# What Does a DUF7768 Domain Ask of a Binder?

What does the binder cover? Mostly a greasy surface with polar and charged spots around it, on a DUF7768 domain-containing protein from Bacillota. The binder is a 68-residue miniprotein that lays two helices across this surface. All structures and binding outcomes here are computed predictions; none has been measured.

Target sequence: MSGRHLKKRRKESRCPQDIHRAECFVGVSFWKNAGQRKPVRPGKEMVVLEQALAYVCCSAEEGKTKVQRYCRKIYELGYVPICPQYSFSPFLDDGDAEDMQAMRRMSHQILRRCRMVVVCGKETTGTMNTEISMADRLHIICTTLDGLSKIKENE

Starting binder sequence: SSERKLWKKIELQARYAPPVEKEIDERIREYRRRRAGGGEDEEEEEEEIEKIIAEVQDEFYAFIDSLL

Folding the sequences together gives this model.
Amino acid sequence: MSGRHLKKRRKESRCPQDIHRAECFVGVSFWKNAGQRKPVRPGKEMVVLEQALAYVCCSAEEGKTKVQRYCRKIYELGYVPICPQYSFSPFLDDGDAEDMQAMRRMSHQILRRCRMVVVCGKETTGTMNTEISMADRLHIICTTLDGLSKIKENE
Amino acid sequence: SSERKLWKKIELQARYAPPVEKEIDERIREYRRRRAGGGEDEEEEEEEIEKIIAEVQDEFYAFIDSLL
């Protein structure tokens, strides 16, 4: 249900060139000043929001300990970390072409459902670049661990 | 060169990402406020929330592209 509609809706949201031009002008002013808004604290009642999914984009060569550390940091920042290669590699054979195609397909299926992509590590690989390019096409925000930390500092 | 452009865009997005999450949360809260007592099903609400997120992401990407 959500996956079918999500793909179609994202395409529809991008289509009108004239709308994007007008919103781009307004958006530039809005985004430059957005951090200056006064916070509002309602009384005791609170809105409970689901935590956003954060796709962990890192090299397949990263050791398990580093991937776990990235995920822990993202979790501590209030996001749901998911790293498909870390989750799927224990039961997929990296020497089997069908398994590797399934890994890519399942990873991309998950990426489409994520609020953001968190690029981890000092370098990107070809696989990482493909994931980042997909996020770019879907308008899914790409950030870093440092960038994610700054969201919390501004609370 | 293309990798350098990719990193520049990532760094710009990371710099301006905090307002995006705040704007998404604000629009979702406004939608829910308007719908208080409305009785629409959860599936319809999920669709509207996904639309709100996509709209903000589209606006954000247009802004980032204007900086490149």
């Amino acid at each position: 249900m959500s996956g079918r509609h999500l793909k179609k809706r994202r395409k529809e949201s991008r289509c009108p060139q004239d709308i994007h031009r007008a919103e781009c002008f307004v958006g530039v002013s809005f985004w430059k000043n957005a951090g200056q808004r006064k916070p509002v604290r309602p009384g005791k009642e609170m809105v409970v929001l689901e935590q956003a999914l954060a796709y962990v984009c890192c090299s397949a060569e990263e050791g398990k300990t580093k991937v776990q550390r990235y995920c822990r940091k993202i979790y501590e920042l209030g996001y749901v970390p998911i790293c498909p290669q870390y989750s799927f590699s224990p039961f997929l054979d990296d020497g089997d072409a069908e398994d590797m195609q399934a890994m890519r397909r399942m990873s991309h299926q998950i990426l489409r459902r994520c609020r953001m992509v968190v690029v981890c590590g000092k370098e990107t690989t070809g696989t990482m670049n493909t994931e980042i390019s997909m996020a770019d096409r879907l308008h899914i925000i790409c950030t870093t661990l440092d960038g994610l930390s700054k969201i919390k500092e501004n609370e | 060169s293309s990798e350098r452009k990719l990193w520049k865009k990532i760094e710009l997005q990371a710099r301006y990402a905090p307002p995006v999450e705040k704007e998404i949360d604000e629009r979702i809260r406004e939608y829910r406020r308007r719908r208080a007592g409305g009785g629409e099903d959860e599936e319809e609400e999920e669709e509207e929330i996904e639309k709100i997120i996509a709209e903000v992401q589209d606006e954000f990407y247009a802004f980032i592209d204007s900086l490149l």

Where do the two meet at the start? On helix 1, the binder's Ile10 meets target Ile132, Cys142 and Thr143, while Glu21 forms a salt bridge with target Arg115 and Glu23 forms one with target Arg37. On helix 2, binder Phe63 rests on target Val28 and Trp31, and Tyr61 reaches target His139 and Ile140. Each variant below is compared with the parent, the best-ranked design so far.

## Glutamate 3 to aspartate and phenylalanine 60 to tyrosine

What happens when helix 1 takes glutamate 3 to aspartate and helix 2 takes phenylalanine 60 to tyrosine? The variant ranks far lower, so the parent stays. Residue 60 touches target Ile141 before and after, and Asp3 gains only a faint contact with target Thr124. Tyrosine's added polarity may suit greasy Ile141 less well, but the two mutations cannot be separated.

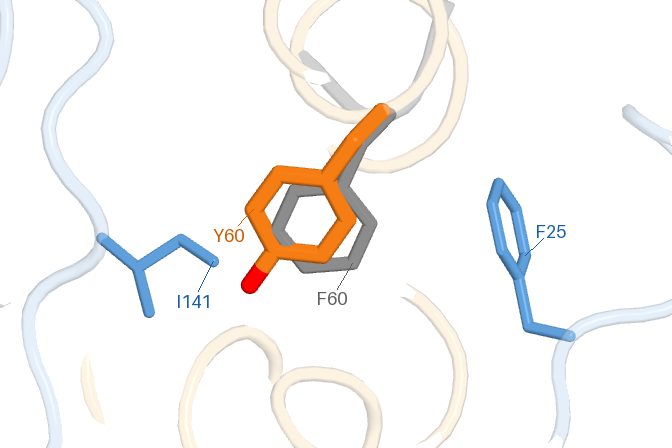
Phenylalanine 60 to tyrosine, with the old side chain in gray, the new one in orange and target Phe25 and Ile141 in blue. Throughout, dashed lines are the polar contacts of just the one model drawn; a bond that most other predictions lack is treated as absent in the text.

## Lysine 22 to arginine

Does it matter which positive side chain sits at helix 1 position 22? Hardly, by the model: lysine 22 to arginine leaves predicted binding about the same, and the parent is kept. Lys22 makes slight contact with target Ala34 and Arg37. Arg22 hydrogen-bonds to the backbone of Ala34 but brings its charge near that of Arg37, so gain and cost may cancel.

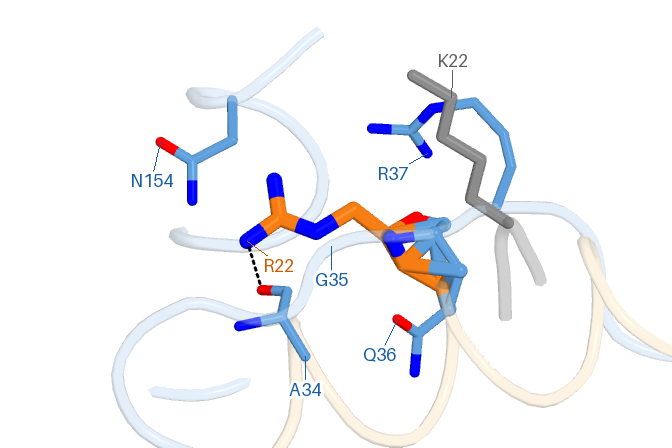
Lysine 22 to arginine, near target Ala34, Gly35, Gln36, Arg37 and Asn154.

## Glutamate 23 to valine and glutamate 55 to aspartate

What if glutamate 23, on helix 1, becomes valine while glutamate 55, on helix 2, becomes aspartate? The variant is more likely to bind, by the model, and becomes the new parent with both mutations. Val23 gives up the salt bridge to target Arg37 but still sits against Phe30 and Trp31. A greasy side chain probably suits those two aromatics. Residue 55 has no steady target contact either way, though its share is untested.

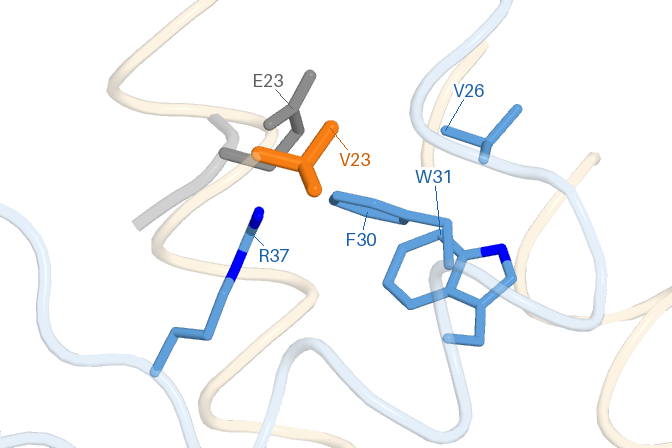
Glutamate 23 to valine, beside target Val26, Phe30, Trp31 and Arg37.

## Proline 18 to phenylalanine

Can helix 1 carry a large ring at position 18, with proline 18 to phenylalanine? In this parent the modelled interface deteriorates badly, and the mutation is dropped. Pro18 touches target Lys150 and Ile151. The variant has no dependable predicted placement, so its contacts cannot explain the result; the ring's extra bulk is one possible cause.

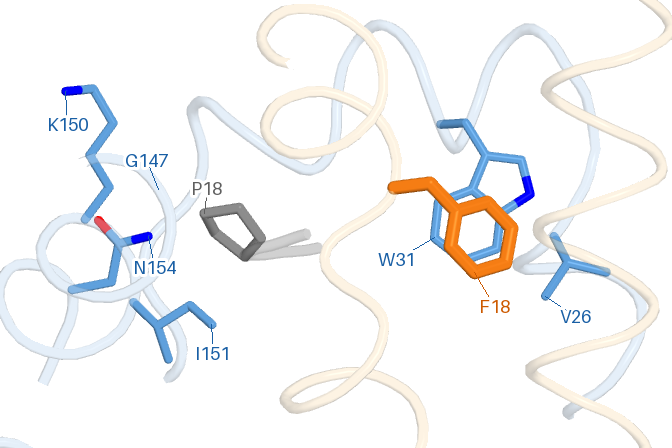
Proline 18 to phenylalanine, near target Val26, Trp31, Gly147, Lys150, Ile151 and Asn154.

## Leucine 6 to phenylalanine and arginine 27 to asparagine

How does helix 1 respond to leucine 6 to phenylalanine together with arginine 27 to asparagine? It is predicted to bind far worse, and the parent stands. Phe6 keeps Leu6's contacts with target Thr124 and Ile132, while residue 27 trades a faint touch on target Glu23 for contact with Arg21. The larger ring may crowd its neighbors, but the contacts do not settle the matter.

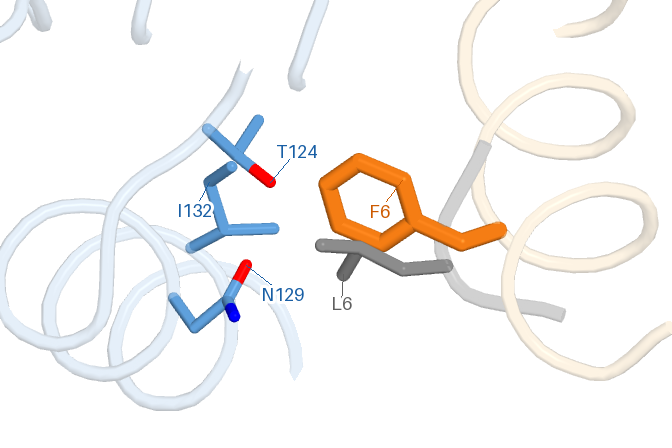
Leucine 6 to phenylalanine, near target Thr124, Asn129 and Ile132.

## Glutamate 59 to arginine and phenylalanine 63 to alanine

What follows from changing two helix 2 residues, glutamate 59 to arginine and phenylalanine 63 to alanine? The variant ranks lower and is set aside. Phe63 lies against target Val28, Trp31 and Lys32, whereas Ala63 holds no steady contact. Glu59's faint touches on target Glu23 and Trp31 also vanish. Losing a large greasy side chain is a likely cause, though this pair alone cannot prove it.

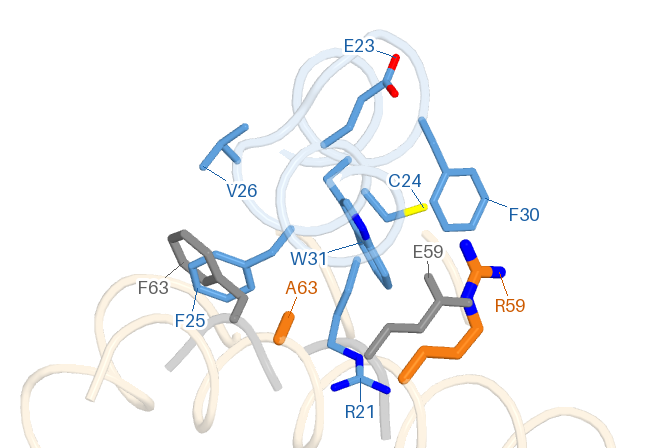
Glutamate 59 to arginine and phenylalanine 63 to alanine, near target Arg21, Glu23, Cys24, Phe25, Val26, Phe30 and Trp31.

## Leucine 6 to glutamine and arginine 27 to alanine

And if helix 1 takes leucine 6 to glutamine with arginine 27 to alanine? Predicted binding is about the same, so the parent remains. Gln6 keeps target Ile132 but loses Thr124, and Ala27 loses the faint contact with Glu23. Nearby, binder Ile10 picks up Ile132, which may make up for the loss.

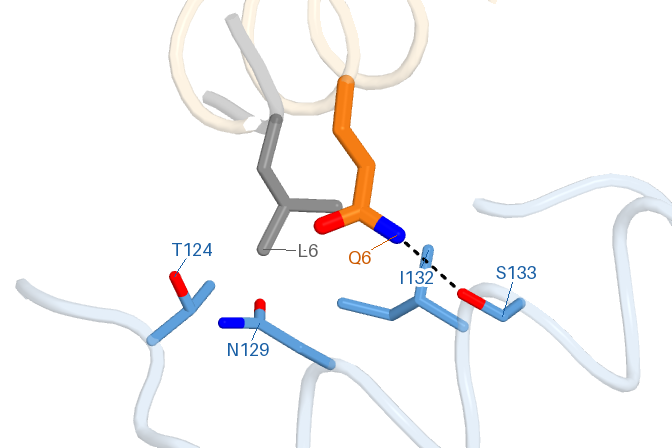
Leucine 6 to glutamine, near target Thr124, Asn129, Ile132 and Ser133.

## Lysine 22 to aspartate and arginine 32 to phenylalanine

Does position 22 accept a negative charge, when lysine 22 to aspartate comes with arginine 32 to phenylalanine? This helix 1 variant is much less likely to bind, by the model, and the parent holds. Lys22 hydrogen-bonds to the backbone of target Arg37 and touches Asn154; Arg32 has no steady contact. The variant's placement is too uncertain to read, but the shorter aspartate may fail to replace lysine's reach.

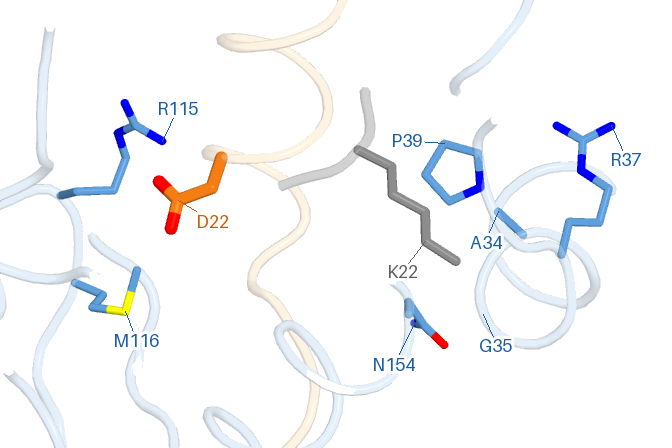
Lysine 22 to aspartate, near target Ala34, Gly35, Arg37, Pro39, Arg115, Met116 and Asn154.

## Glutamine 57 to leucine

What does helix 2 gain or lose with glutamine 57 to leucine? The modelled interface deteriorates sharply, and the mutation is not kept. Gln57 sits on target His139; Leu57 turns to Ile141 instead. Binder Ile10 gains contacts with Ile132, Cys142 and Thr143, yet the ranking still falls. Losing a polar partner for His139 may be part of the reason.

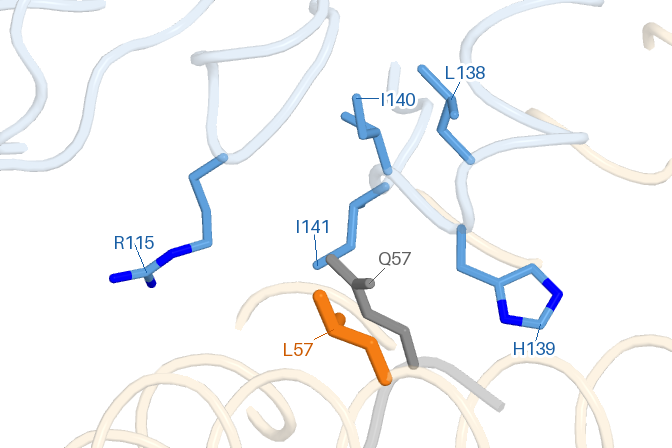
Glutamine 57 to leucine, near target Arg115, Leu138, His139, Ile140 and Ile141.

## Alanine 14 to methionine and lysine 22 to leucine

Can helix 1 become greasier through alanine 14 to methionine and lysine 22 to leucine? The variant ranks far lower, leaving the parent in place. The binder adopts a different pose: residue 14 leaves target Thr143 for Leu53 and Ile82, and residue 22 swaps its Arg37 hydrogen bond and Asn154 contact for Tyr75. Methionine's size may not fit the original site, but either mutation could be responsible.

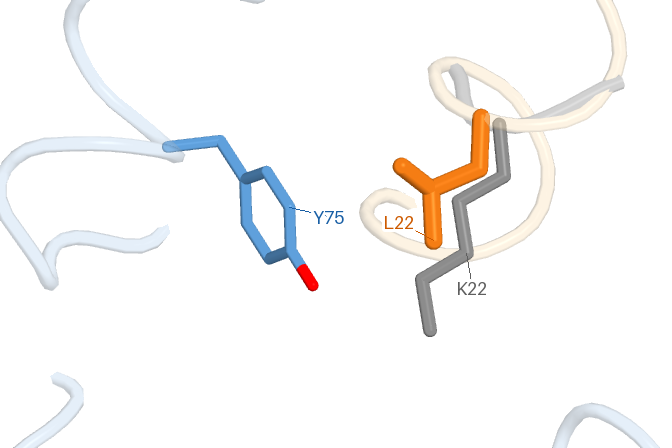
Lysine 22 to leucine, near target Tyr75.

## Phenylalanine 63 to alanine

What does phenylalanine 63 to alanine do on its own? It is predicted to bind worse, and the parent keeps its phenylalanine. Contacts with target Val28, Trp31 and Lys32 give way to a faint touch on Ala22. With no second mutation to blame, the loss of a large greasy side chain looks like the likeliest reason.

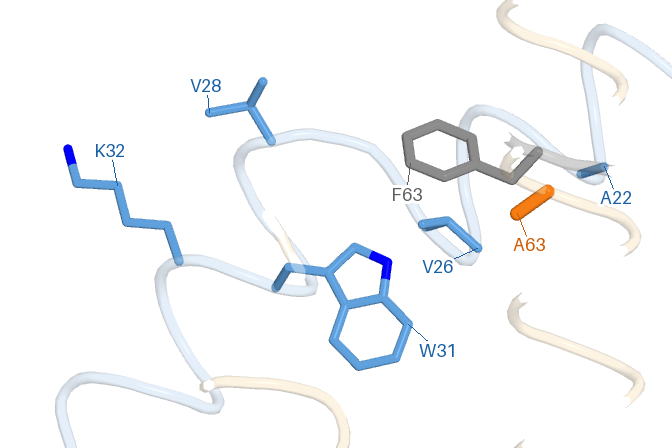
Phenylalanine 63 to alanine, near target Ala22, Val26, Val28, Trp31 and Lys32.

## Alanine 14 to threonine

What if alanine 14, on helix 1, becomes threonine? The modelled interface improves, and this variant becomes the new parent. Ala14 touches only target Thr143. Thr14 keeps that contact, adds Gly147 and Leu148, and hydrogen-bonds to the backbone of Thr144. A small side chain that is partly polar and partly greasy seems to suit this mixed spot.

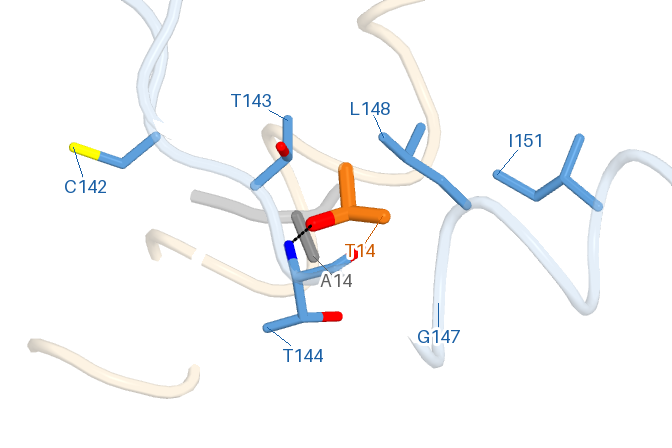
Alanine 14 to threonine, near target Cys142, Thr143, Thr144, Gly147, Leu148 and Ile151.

## Arginine 29 to lysine

Does arginine 29 to lysine, late in helix 1, make a difference? The variant ranks about level, so the parent is unchanged. Arg29 only grazes target Lys44 and Glu45, while Lys29 rests on Met46. The positive charge is kept at what appears to be a marginal position.

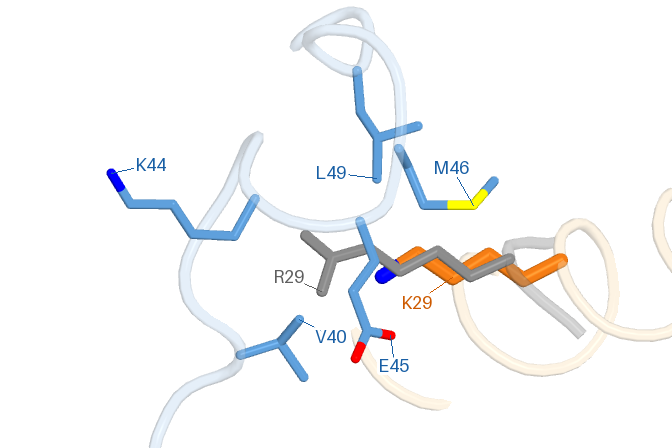
Arginine 29 to lysine, near target Val40, Lys44, Glu45, Met46 and Leu49.

## Tyrosine 16 to aspartate and glutamate 21 to tyrosine

How does helix 1 fare with tyrosine 16 to aspartate and glutamate 21 to tyrosine? It is much less likely to bind, by the model, and neither mutation is carried forward. Tyr16 lightly touches target Trp31 and Lys32, and Glu21 holds a salt bridge with Arg115. The variant's pose is unreliable, but an uncharged tyrosine cannot replace that salt bridge.

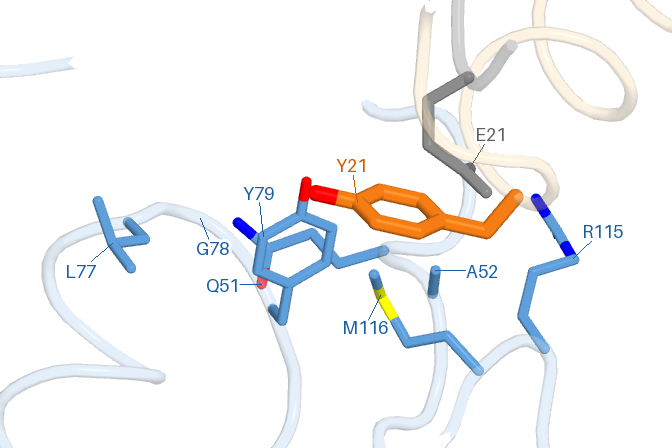
Glutamate 21 to tyrosine, near target Gln51, Ala52, Leu77, Gly78, Tyr79, Arg115 and Met116.

## Glutamate 43 to asparagine

Is the charge at helix 2 position 43 needed, or will glutamate 43 to asparagine do? Predicted binding barely changes, and the parent stays. Neither side chain has a steady target contact, which fits the flat result.

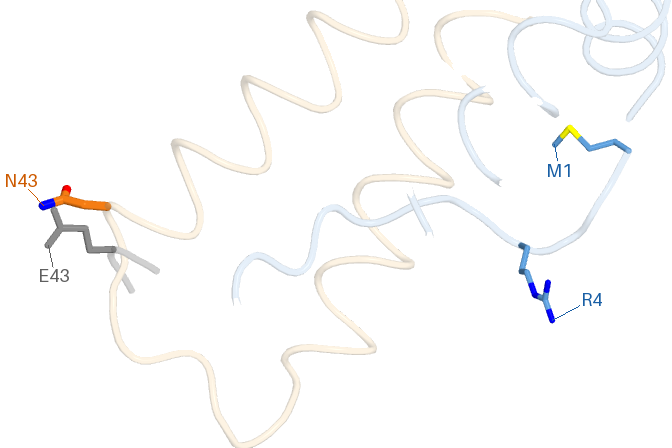
Glutamate 43 to asparagine, near target Met1 and Arg4.

## Glutamate 21 to glutamine and alanine 54 to tyrosine

What if glutamate 21 becomes glutamine on helix 1 and alanine 54 becomes tyrosine on helix 2? The variant is predicted to bind worse, and the parent is retained. In a different pose, Gln21 leaves target Arg115 for Phe30 and Trp31, with a hydrogen bond to Trp31's backbone. Residue 54 moves from a faint touch on Arg10 to one on His139. Losing the negative charge opposite Arg115 may hurt, though the mutations are not separated.

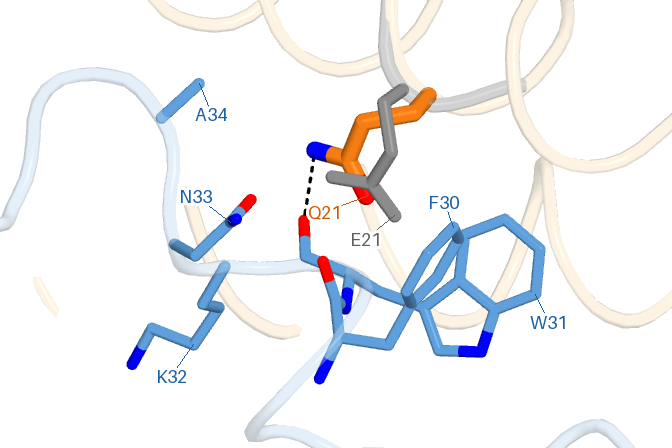
Glutamate 21 to glutamine, near target Phe30, Trp31, Lys32, Asn33 and Ala34.

## Tyrosine 61 to isoleucine and phenylalanine 63 to isoleucine

Can isoleucine stand in for both helix 2 aromatics, tyrosine 61 and phenylalanine 63? The variant ranks lower, so both aromatics stay. Ile61 keeps target His139 but loses Asp136, Ile140 and the hydrogen bond to Ile140's backbone. Ile63 moves from Val28 and Trp31 to Ala22 and Phe25. Isoleucine is greasy but lacks an aromatic ring, which may be what these positions miss.

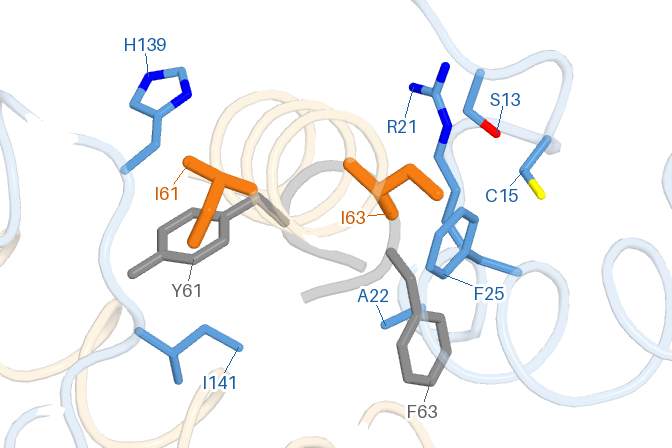
Tyrosine 61 to isoleucine and phenylalanine 63 to isoleucine, near target Ser13, Cys15, Arg21, Ala22, Phe25, His139 and Ile141.

## Proline 18 to phenylalanine and lysine 51 to arginine

What happens when proline 18 to phenylalanine is tried in the current parent, alongside lysine 51 to arginine on helix 2? This time the variant ranks higher, and both mutations are carried forward. Pro18 touches target Leu148; Phe18 keeps it and adds Ile151 and Lys152, so a larger greasy surface may help. Residue 51 has no steady contact. Whether Thr14 or Arg51 makes the ring acceptable here is unresolved.

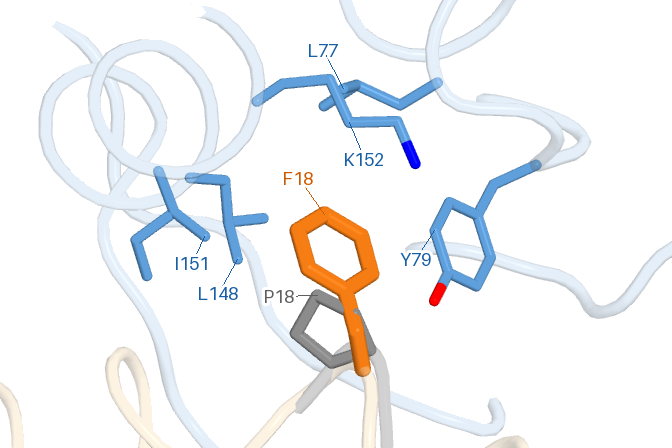
Proline 18 to phenylalanine, near target Leu77, Tyr79, Leu148, Ile151 and Lys152.

## The overall best design

Which design leads? The last variant does, combining threonine 14, phenylalanine 18, valine 23, arginine 51 and aspartate 55. It ranks far above the start.

Final binder sequence: SSERKLWKKIELQTRYAFPVEKVIDERIREYRRRRAGGGEDEEEEEEEIERIIADVQDEFYAFIDSLL

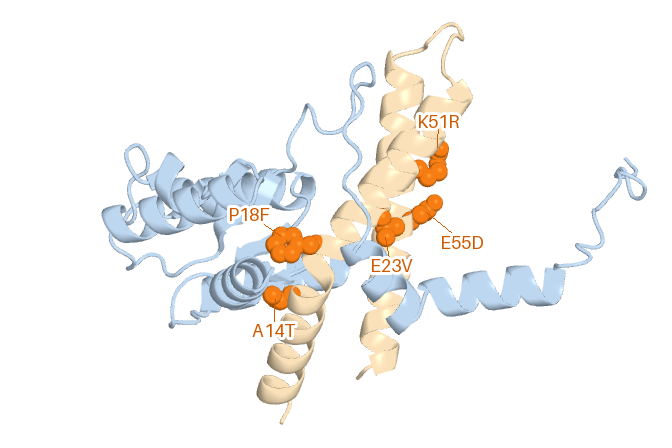
The whole final complex, with the target in pale blue, the binder in pale orange and the side chains that differ from the start as orange spheres.

## What this target wants from a binder

Which positions carry the interface? On helix 2, the predictions favor a large aromatic at 63 against target Val28 and Trp31: alanine alone lowers the ranking. They also favor glutamine over leucine at 57, beside His139. Tyr61 and Phe60 look worth keeping, though each was changed only alongside another residue.

On helix 1, threonine at 14 is the clearest gain. Valine at 23 suits Phe30 and Trp31, with the caveat that aspartate 55 arrived with it. Phenylalanine at 18 depends on its surroundings, failing in one parent and succeeding in another. Glutamate at 21, facing Arg115, and a positive side chain at 22 are sensible to retain; their harmful replacements all came in pairs.

What should a designer avoid? The predictions warn against shrinking Phe63 or making residue 57 greasy. They also advise caution with bulk at 6 and 14, where the evidence comes from paired mutations. Positions 29 and 43 tolerate the changes tried, so they offer freedom rather than leverage.